The target is a branched-chain amino acid aminotransferase from Heyndrickxia: MLGKNLKTYIENQKDTIIILCKQEIAYLERYKDFFKDAVREKEIVEKEGTARFADASIERCSKEADETLAVETAAFLNEPVIYLKKHRKEYVYIVSDWFGIIGVDGIALELDDVFGHYNCMLGLKVQKKYGPAIQTGLSELLEGDGKGEILFDGNEGIWDVNFPLNDVPGFREEMPLMEAFVKMYEVLFALQEKLEKMS

The starting design is an 82-residue minibinder: SKEMTQEELREFYQDTIRKAQKVIEVVEDEDIKARLKDAYERTKKAYEENAGNLSQKIGREFRRELRKLFAEALFLRYREHR

The predicted pose of the binder on its target:
């Protein structure tokens, strides 16, 4: 769960300087005793949520061919979310080492040509028994009637999760993709906190 | 949940039917496509047989079923990418 994942993330850092963001730091301070050995002789430096994507793997992908069109640098995340409306045959796929903290394998962002939503699609590494809790947690974190869809993948032992970016607090089509991914991470971090409190 | 008028319900059902046709067109998986066609036919039948007395609950159930089936198709694509 979130505590173990964050502890593992910290322990795997090779540098004595550990970069974390507001959400991870607040969690760390709330559960100091659990992290005592992991943070021993280390310096925690706070950076903005954009730091989570500085070394991310970023792909522009074809919906039709289901293949990578281009590998992009972080500069691509300066494009607005509406880029996907102007390039309807593409989707964006991102992987970051930080996703291990929130139990996420990767995030695809795609404009839904039928319903008109920007779909956030990801695999969530959480036990099957948490299905109702994931659904409830998303409903609480999203605005409007945004509940998303979840389906357990028995072969991989993970949840397939789809929720509309449109229902994430602060959504604007003109916002940078970077801001969108920062907000997605924050929703998923809060979801993990809710799931952990139930265990 | 806001109550819809019969005119709003007609528009809601018609929109659901249009979206079902579009989803059927773009979905490649034959099992999911068959399930979509079944949902489409049931929605169309309910619309045609209940003109002037459309159910909001049933209409929302059809819309939810359609969204779920489409999401299943999208997950299949992304599982192969991952």
């Amino acid at each position: 769960m979130l505590g173990k994942n964050l502890k593992t993330y910290i322990e795997n850092q090779k540098d004595t300087i550990i970069i974390l963001c507001k959400q991870e730091i607040a969690y760390l301070e709330r559960y100091k005793d659990f992290f005592k050995d992991a943070v021993r002789e280390k310096e925690i430096v706070e950076k903005e949520g954009t730091a989570r994507f500085a070394d991310a793997s970023i792909e522009r992908c074809s919906k039709e061919a289901d293949e990578t069109l281009a590998v992009e640098t972080a500069a691509f995340l300066n494009e607005p979310v509406i880029y996907l409306k102007k390039h309807r045959k593409e989707y964006v796929y991102i992987v970051s080492d930080w996703f291990g903290i929130i139990g996420v394998d990767g995030i695809a962002l795609e404009l839904d040509d039928v319903f008109g939503h920007y779909n956030c699609m990801l695999g969530l590494k959480v036990q099957k028994k948490y299905g109702p809790a994931i659904q409830t947690g998303l409903s609480e974190l999203l605005e409007g009637d945004g509940k998303g869809e979840i389906l357990f993948d028995g072969n991989e032992g993970i949840w397939d999760v789809n929720f509309p970016l449109n229902d994430v607090p602060g959504f604007r089509e003109e916002m940078p993709l970077m801001e969108a991914f920062v907000k997605m991470y924050e929703v998923l971090f809060a979801l993990q906190e809710k799931l952990e409190k139930m265990s | 949940s806001k109550e819809m008028t019969q005119e709003e319900l007609r528009e809601f059902y018609q929109d659901t039917i249009r979206k079902a046709q579009k989803v059927i067109e773009v979905v490649e998986d034959e099992d999911i496509k068959a399930r979509l066609k079944d949902a489409y036919e049931r929605t169309k039948k309910a619309y045609e047989e209940n003109a002037g007395n459309l159910s909001q609950k049933i209409g929302r159930e059809f819309r939810r079923e359609l969204r779920k089936l489409f999401a299943e198709a999208l997950f299949l694509r992304y599982r192969e990418h991952r």

The site is mostly β-strand, with the target's hydrophobic M121 and L151 among acidic residues such as E110, E149 and D160. Binder helix 3 lies across these strands and joins helix 1 in contacting a target loop that carries V114 and F115. All structures and binding effects here are computed, and experiments might show something different.

## Variant 1: V23A

Binder V23, in helix 1, rests against target V114. Is V23A a neutral change for predicted binding?

No, it is highly beneficial, and this variant becomes the reference, the design we build on and compare against. Alanine still touches V114, so the smaller side chain may let the helix sit more comfortably against the loop.

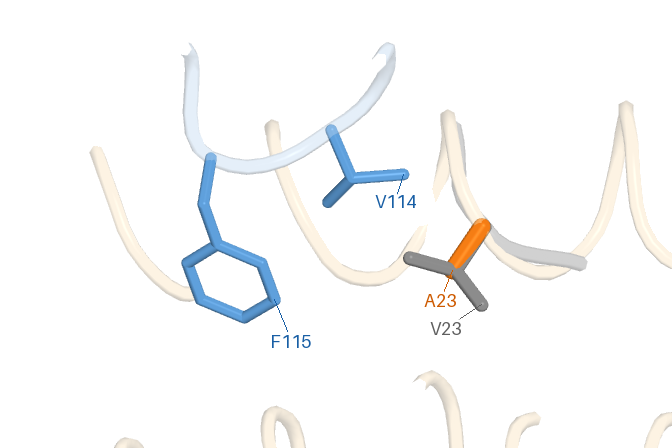
V23A beside target V114 and F115, with the old side chain gray, the new one orange and target residues blue. Throughout, dashed lines are the polar contacts of just the one model drawn; the description keeps to bonds found in a majority of the models.

## Variant 2: K19R/Y78F

Binder K19 lies against target V114 and F115. Binder Y78 contacts target Y93, A108, M121 and L122, and hydrogen-bonds to D105 and the G106 backbone. Any binding penalty from K19R/Y78F?

None is predicted, and no bonus either, so the reference stays. Arginine hydrogen-bonds to the target loop's backbone, while phenylalanine keeps the ring's packing without its hydrogen bonds. The hydroxyl seems dispensable, unless the two substitutions offset each other.

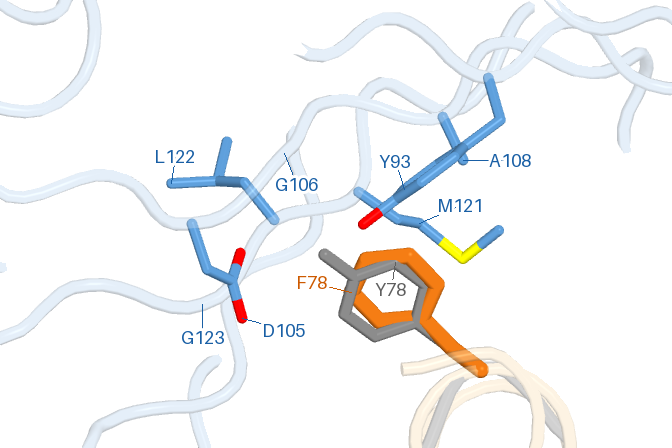
Y78F among target Y93, D105, A108, M121 and L122.

## Variant 3: R67E/Y78H

Binder R67 touches target F115, and Y78 covers the patch around target M121. Where does R67E/Y78H land relative to the reference?

On par in predicted binding, and it is not kept. Glutamate still touches F115 but sits near the like-charged target E149. Histidine meets target Y91, A108 and M121 and hydrogen-bonds to E110, perhaps balancing that repulsion.

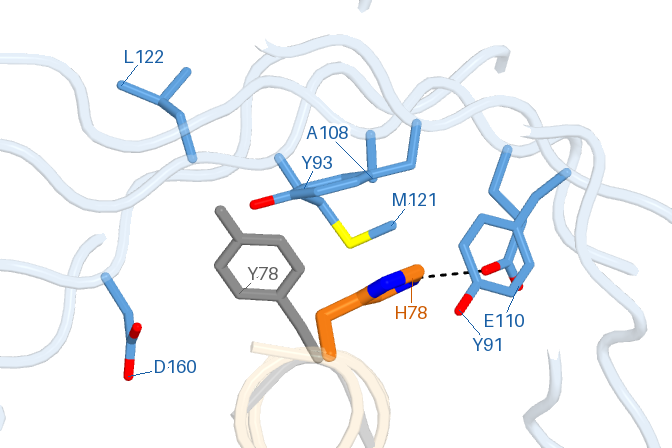
Y78H with target Y91, A108, E110 and M121.

## Variant 4: K19Q/L74A

Binder K19 contacts the target loop, and L74, in helix 3, sits on target M121. Is K19Q/L74A expected to enhance or reduce affinity?

It is expected to reduce it greatly. Glutamine preserves the loop contacts, whereas alanine hardly reaches M121. Lost hydrophobic packing at 74 is the likelier cause, though neither substitution is tested alone.

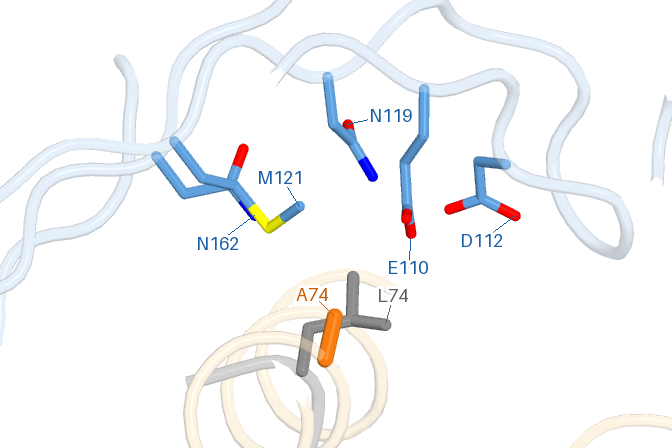
L74A facing target E110, N119 and M121.

## Variant 5: R63Y/Y78L

Binder R63 leans on target F115, while Y78 has both packing and hydrogen bonds around target M121. How would you characterise the effect of R63Y/Y78L?

Favourable: predicted binding improves, and both substitutions enter the reference. The new tyrosine contacts F115, and leucine keeps target M121 and L122 without the old hydrogen bonds. An aromatic partner may suit F115, and a compact nonpolar one M121, but we cannot divide the credit.

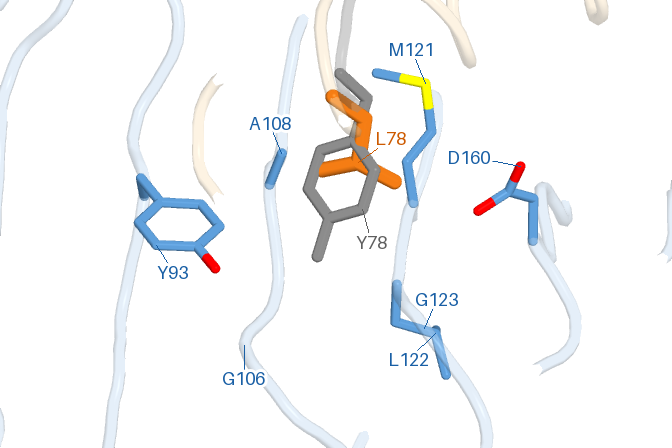
Y78L near target Y93, A108, M121 and L122.

## Variant 6: L74E/R77K

Binder L74 touches target M121, while R77 lies along target K63 and Y91 and forms a salt bridge with E110. Is L74E/R77K neutral for binding?

No, it is predicted to be very detrimental. Glutamate gives up the M121 packing and brings negative charge close to E110. Lysine, although still positive, loses the salt bridge. Both changes plausibly hurt.

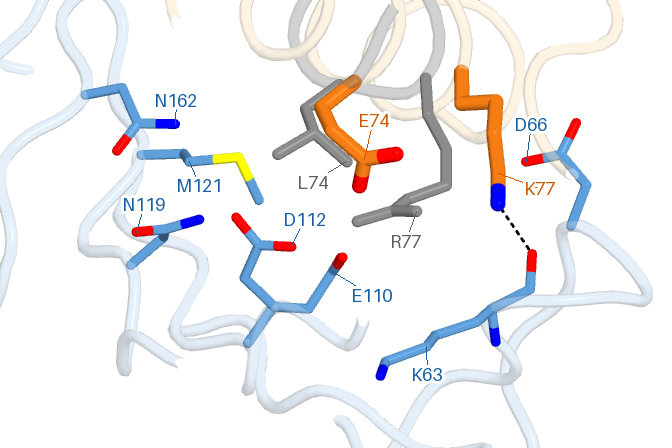
L74E/R77K with target K63, D66, E110 and M121.

## Variant 7: L74N/R77K

Take the same binder pair, L74 on target M121 and R77 bridged to target E110. Is there any penalty from L74N/R77K?

Yes, a large predicted one. Asparagine only grazes M121 and its neighbours, and lysine again makes no bridge. Since asparagine is uncharged, repulsion alone is unlikely to explain the previous result. Lost packing, the lost bridge or both could account for the two variants.

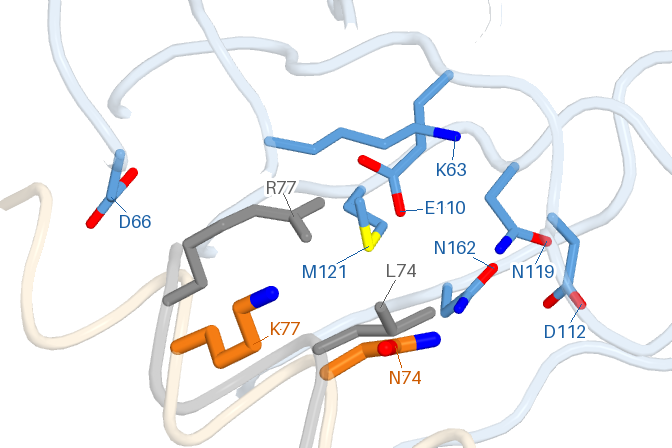
L74N/R77K with target K63, D66, E110, N119 and M121.

## Variant 8: K19H/L74P

Binder K19 meets target V114 and F115, and L74 meets target M121. Where does K19H/L74P land against the reference?

Far below it in predicted binding. Histidine keeps the loop contacts and adds a hydrogen bond to the V114 backbone, and proline still touches M121. However, proline lacks the backbone NH that a helix uses for hydrogen bonding, so it may strain helix 3.

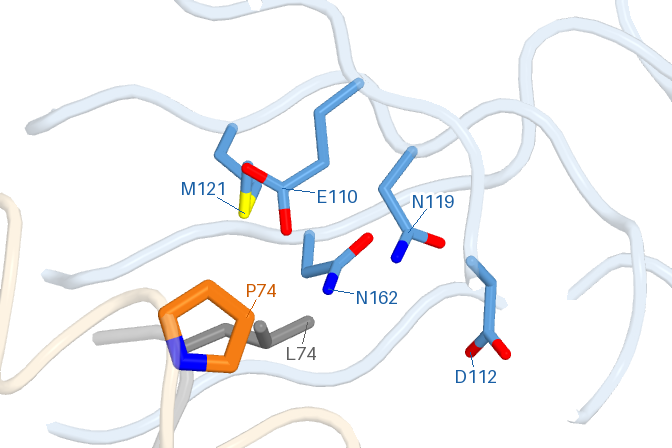
L74P opposite target E110, N119 and M121.

## Variant 9: R67H/E72N

Binder R67 contacts target F115 and, in this reference, forms a salt bridge with E149. Binder E72 rests on target L151. Should we expect R67H/E72N to raise or lower affinity?

We should expect lower affinity. Both new residues keep those partners, but histidine offers E149 a hydrogen bond in place of the bridge. Binder K68 picks up a bridge to E149, so the cost may instead lie in packing lost at binder positions 77 to 79.

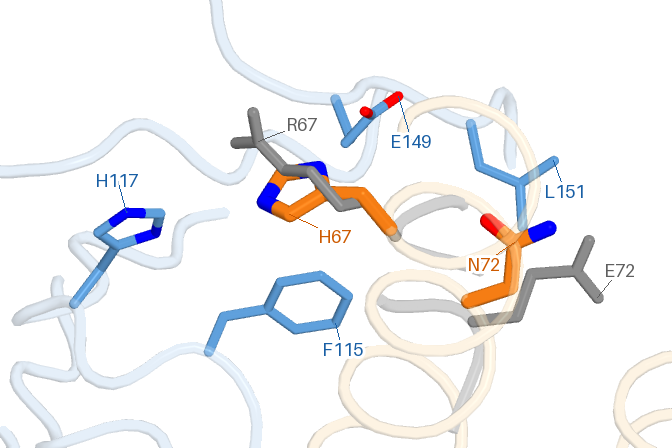
R67H/E72N beside target F115, H117, E149 and L151.

## Variant 10: K19Y/E72L

Binder K19 sits against the target loop, and E72 against target L151. What does K19Y/E72L do to binding?

The predicted effect is strongly unfavourable. Tyrosine retains the loop contacts, leucine scarcely reaches L151, and binder R82 loses its salt bridge to target D153. These contacts do not clearly explain so large a drop.

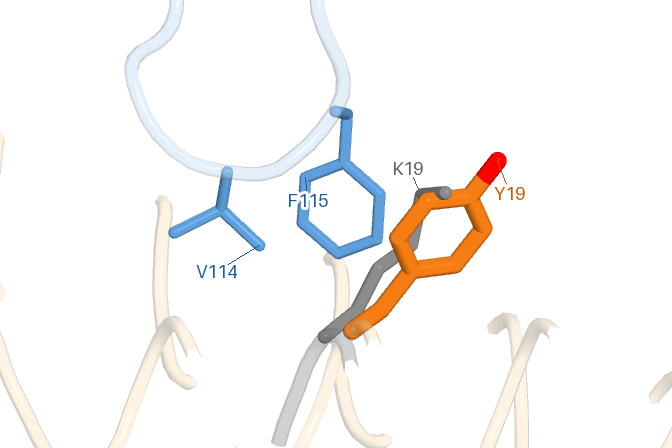
K19Y next to target V114 and F115.

## Variant 11: E28L/L78P

Binder E28, in a loop, just brushes target E64, while L78 lies on target M121 and L122. Is E28L/L78P a neutral change?

No, modelled binding suffers badly. Leucine at 28 finds no steady partner, proline only skims target D66, and the binder shifts, parting its A23 from target V114. Proline probably both removes useful packing and disturbs the helix, though its effect is not isolated.

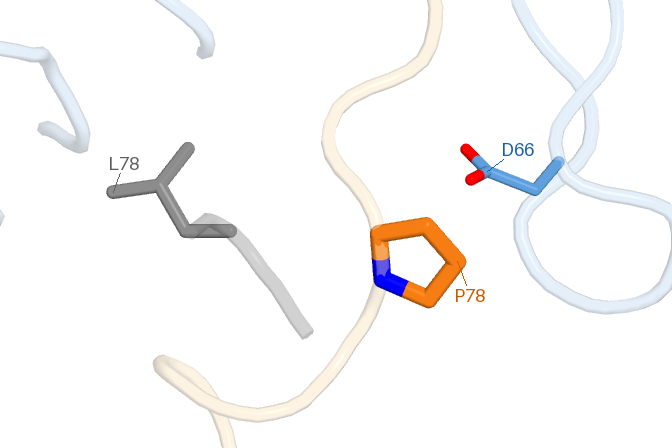
L78P near target D66, with the old binder laid onto the new pose.

## Variant 12: F70Y

Binder F70, in helix 3, nestles against target D112, V114 and F115. Does F70Y carry a binding penalty?

Neither a penalty nor a bonus is predicted, and the reference is unchanged. Tyrosine keeps the same partners, suggesting that the ring does the work and the hydroxyl is simply tolerated.

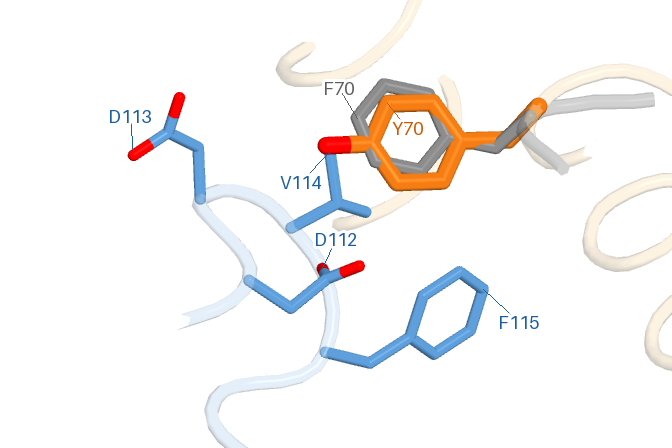
F70Y against target D112, V114 and F115.

## Variant 13: V26L/F70Y

Binder V26, in helix 1, lightly touches target V114, which binder F70 also contacts. Where does V26L/F70Y stand relative to the reference?

Above it in predicted binding, and both substitutions are carried forward. Tyrosine keeps the ring's contacts, and leucine brushes target D113 as well as V114. Because F70Y alone is neutral, the gain points to V26L, by itself or together with the tyrosine. Longer reach may help, although such light contacts are a thin explanation.

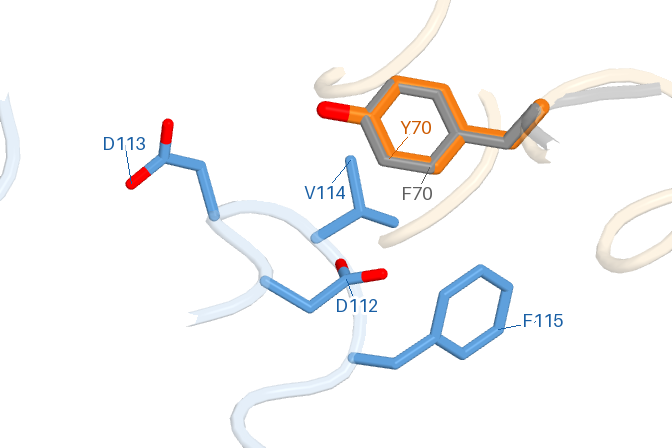
F70Y with target D112, D113, V114 and F115.

## Variant 14: L26S/H81N

Binder L26 skirts the target loop, while H81, at the end of helix 3, contacts target Y91 and Y93 and hydrogen-bonds to Y91. Is L26S/H81N expected to enhance or reduce affinity?

A sharp reduction is expected. Serine only grazes target V114, and asparagine leaves the tyrosines for target D66. Binder F75 also loses target E149, I150 and L151. Histidine may help seat the helix, but the change at 26 could contribute too.

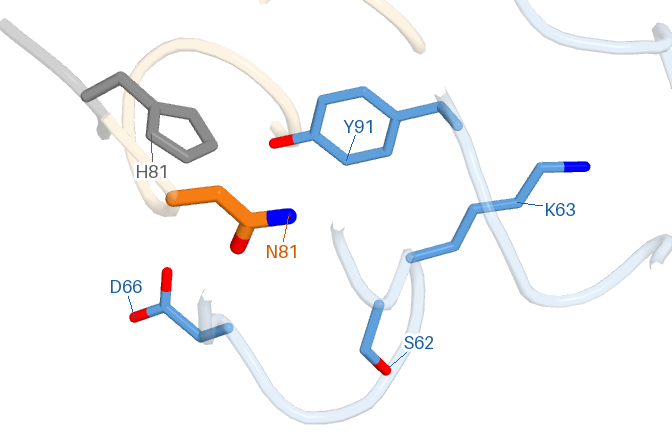
H81N near target K63, D66 and Y91, with the old binder laid onto the new pose.

## Variant 15: K19W/L78R

Binder K19 rests on target V114 and F115, and L78 on target M121 and L122. How should we characterise K19W/L78R?

Unfavourable: predicted binding suffers, and the reference stays. Both new residues keep those partners, and arginine adds a salt bridge to target D105. Yet binder R77 loses its packing against target K63 and Y91, so the added bulk may disturb neighbouring contacts.

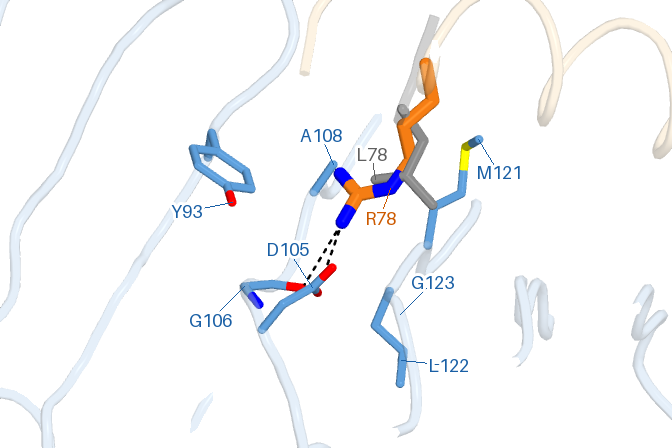
L78R with target D105, M121 and L122.

## What this target wants

The best design is variant 13, which carries V23A/V26L/R63Y/F70Y/Y78L and is predicted to bind far better than the start: SKEMTQEELREFYQDTIRKAQKAIELVEDEDIKARLKDAYERTKKAYEENAGNLSQKIGREFYRELRKLYAEALFLRLREHR

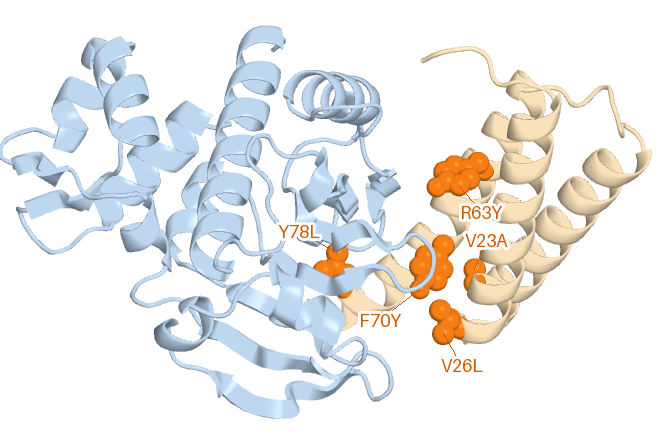
The final complex, with the target pale blue, the binder pale orange and side chains that differ from the start as orange spheres.

At the target's V114 and F115 loop, the predictions favour a small side chain at binder position 23, the clearest single gain. Around it they favour leucine at 26 and accept either phenylalanine or tyrosine at 70. Tyrosine at 63 is favoured jointly with leucine at 78.

Across the strands, they favour leucines at binder positions 74 and 78 against target M121, arginine at 77 bridging to target E110, and histidine at 81 against target Y91 and Y93. These preferences all come from paired substitutions. Binder F75 spreads over the strands, and R79 and R82 pair with target aspartates, though none of these three is varied.

The predictions argue against proline in helix 3, a tiny or polar residue at 74, and replacing binder E72, again judging from pairs. They also caution against trusting a new salt bridge or hydrogen bond when the packing around it is lost.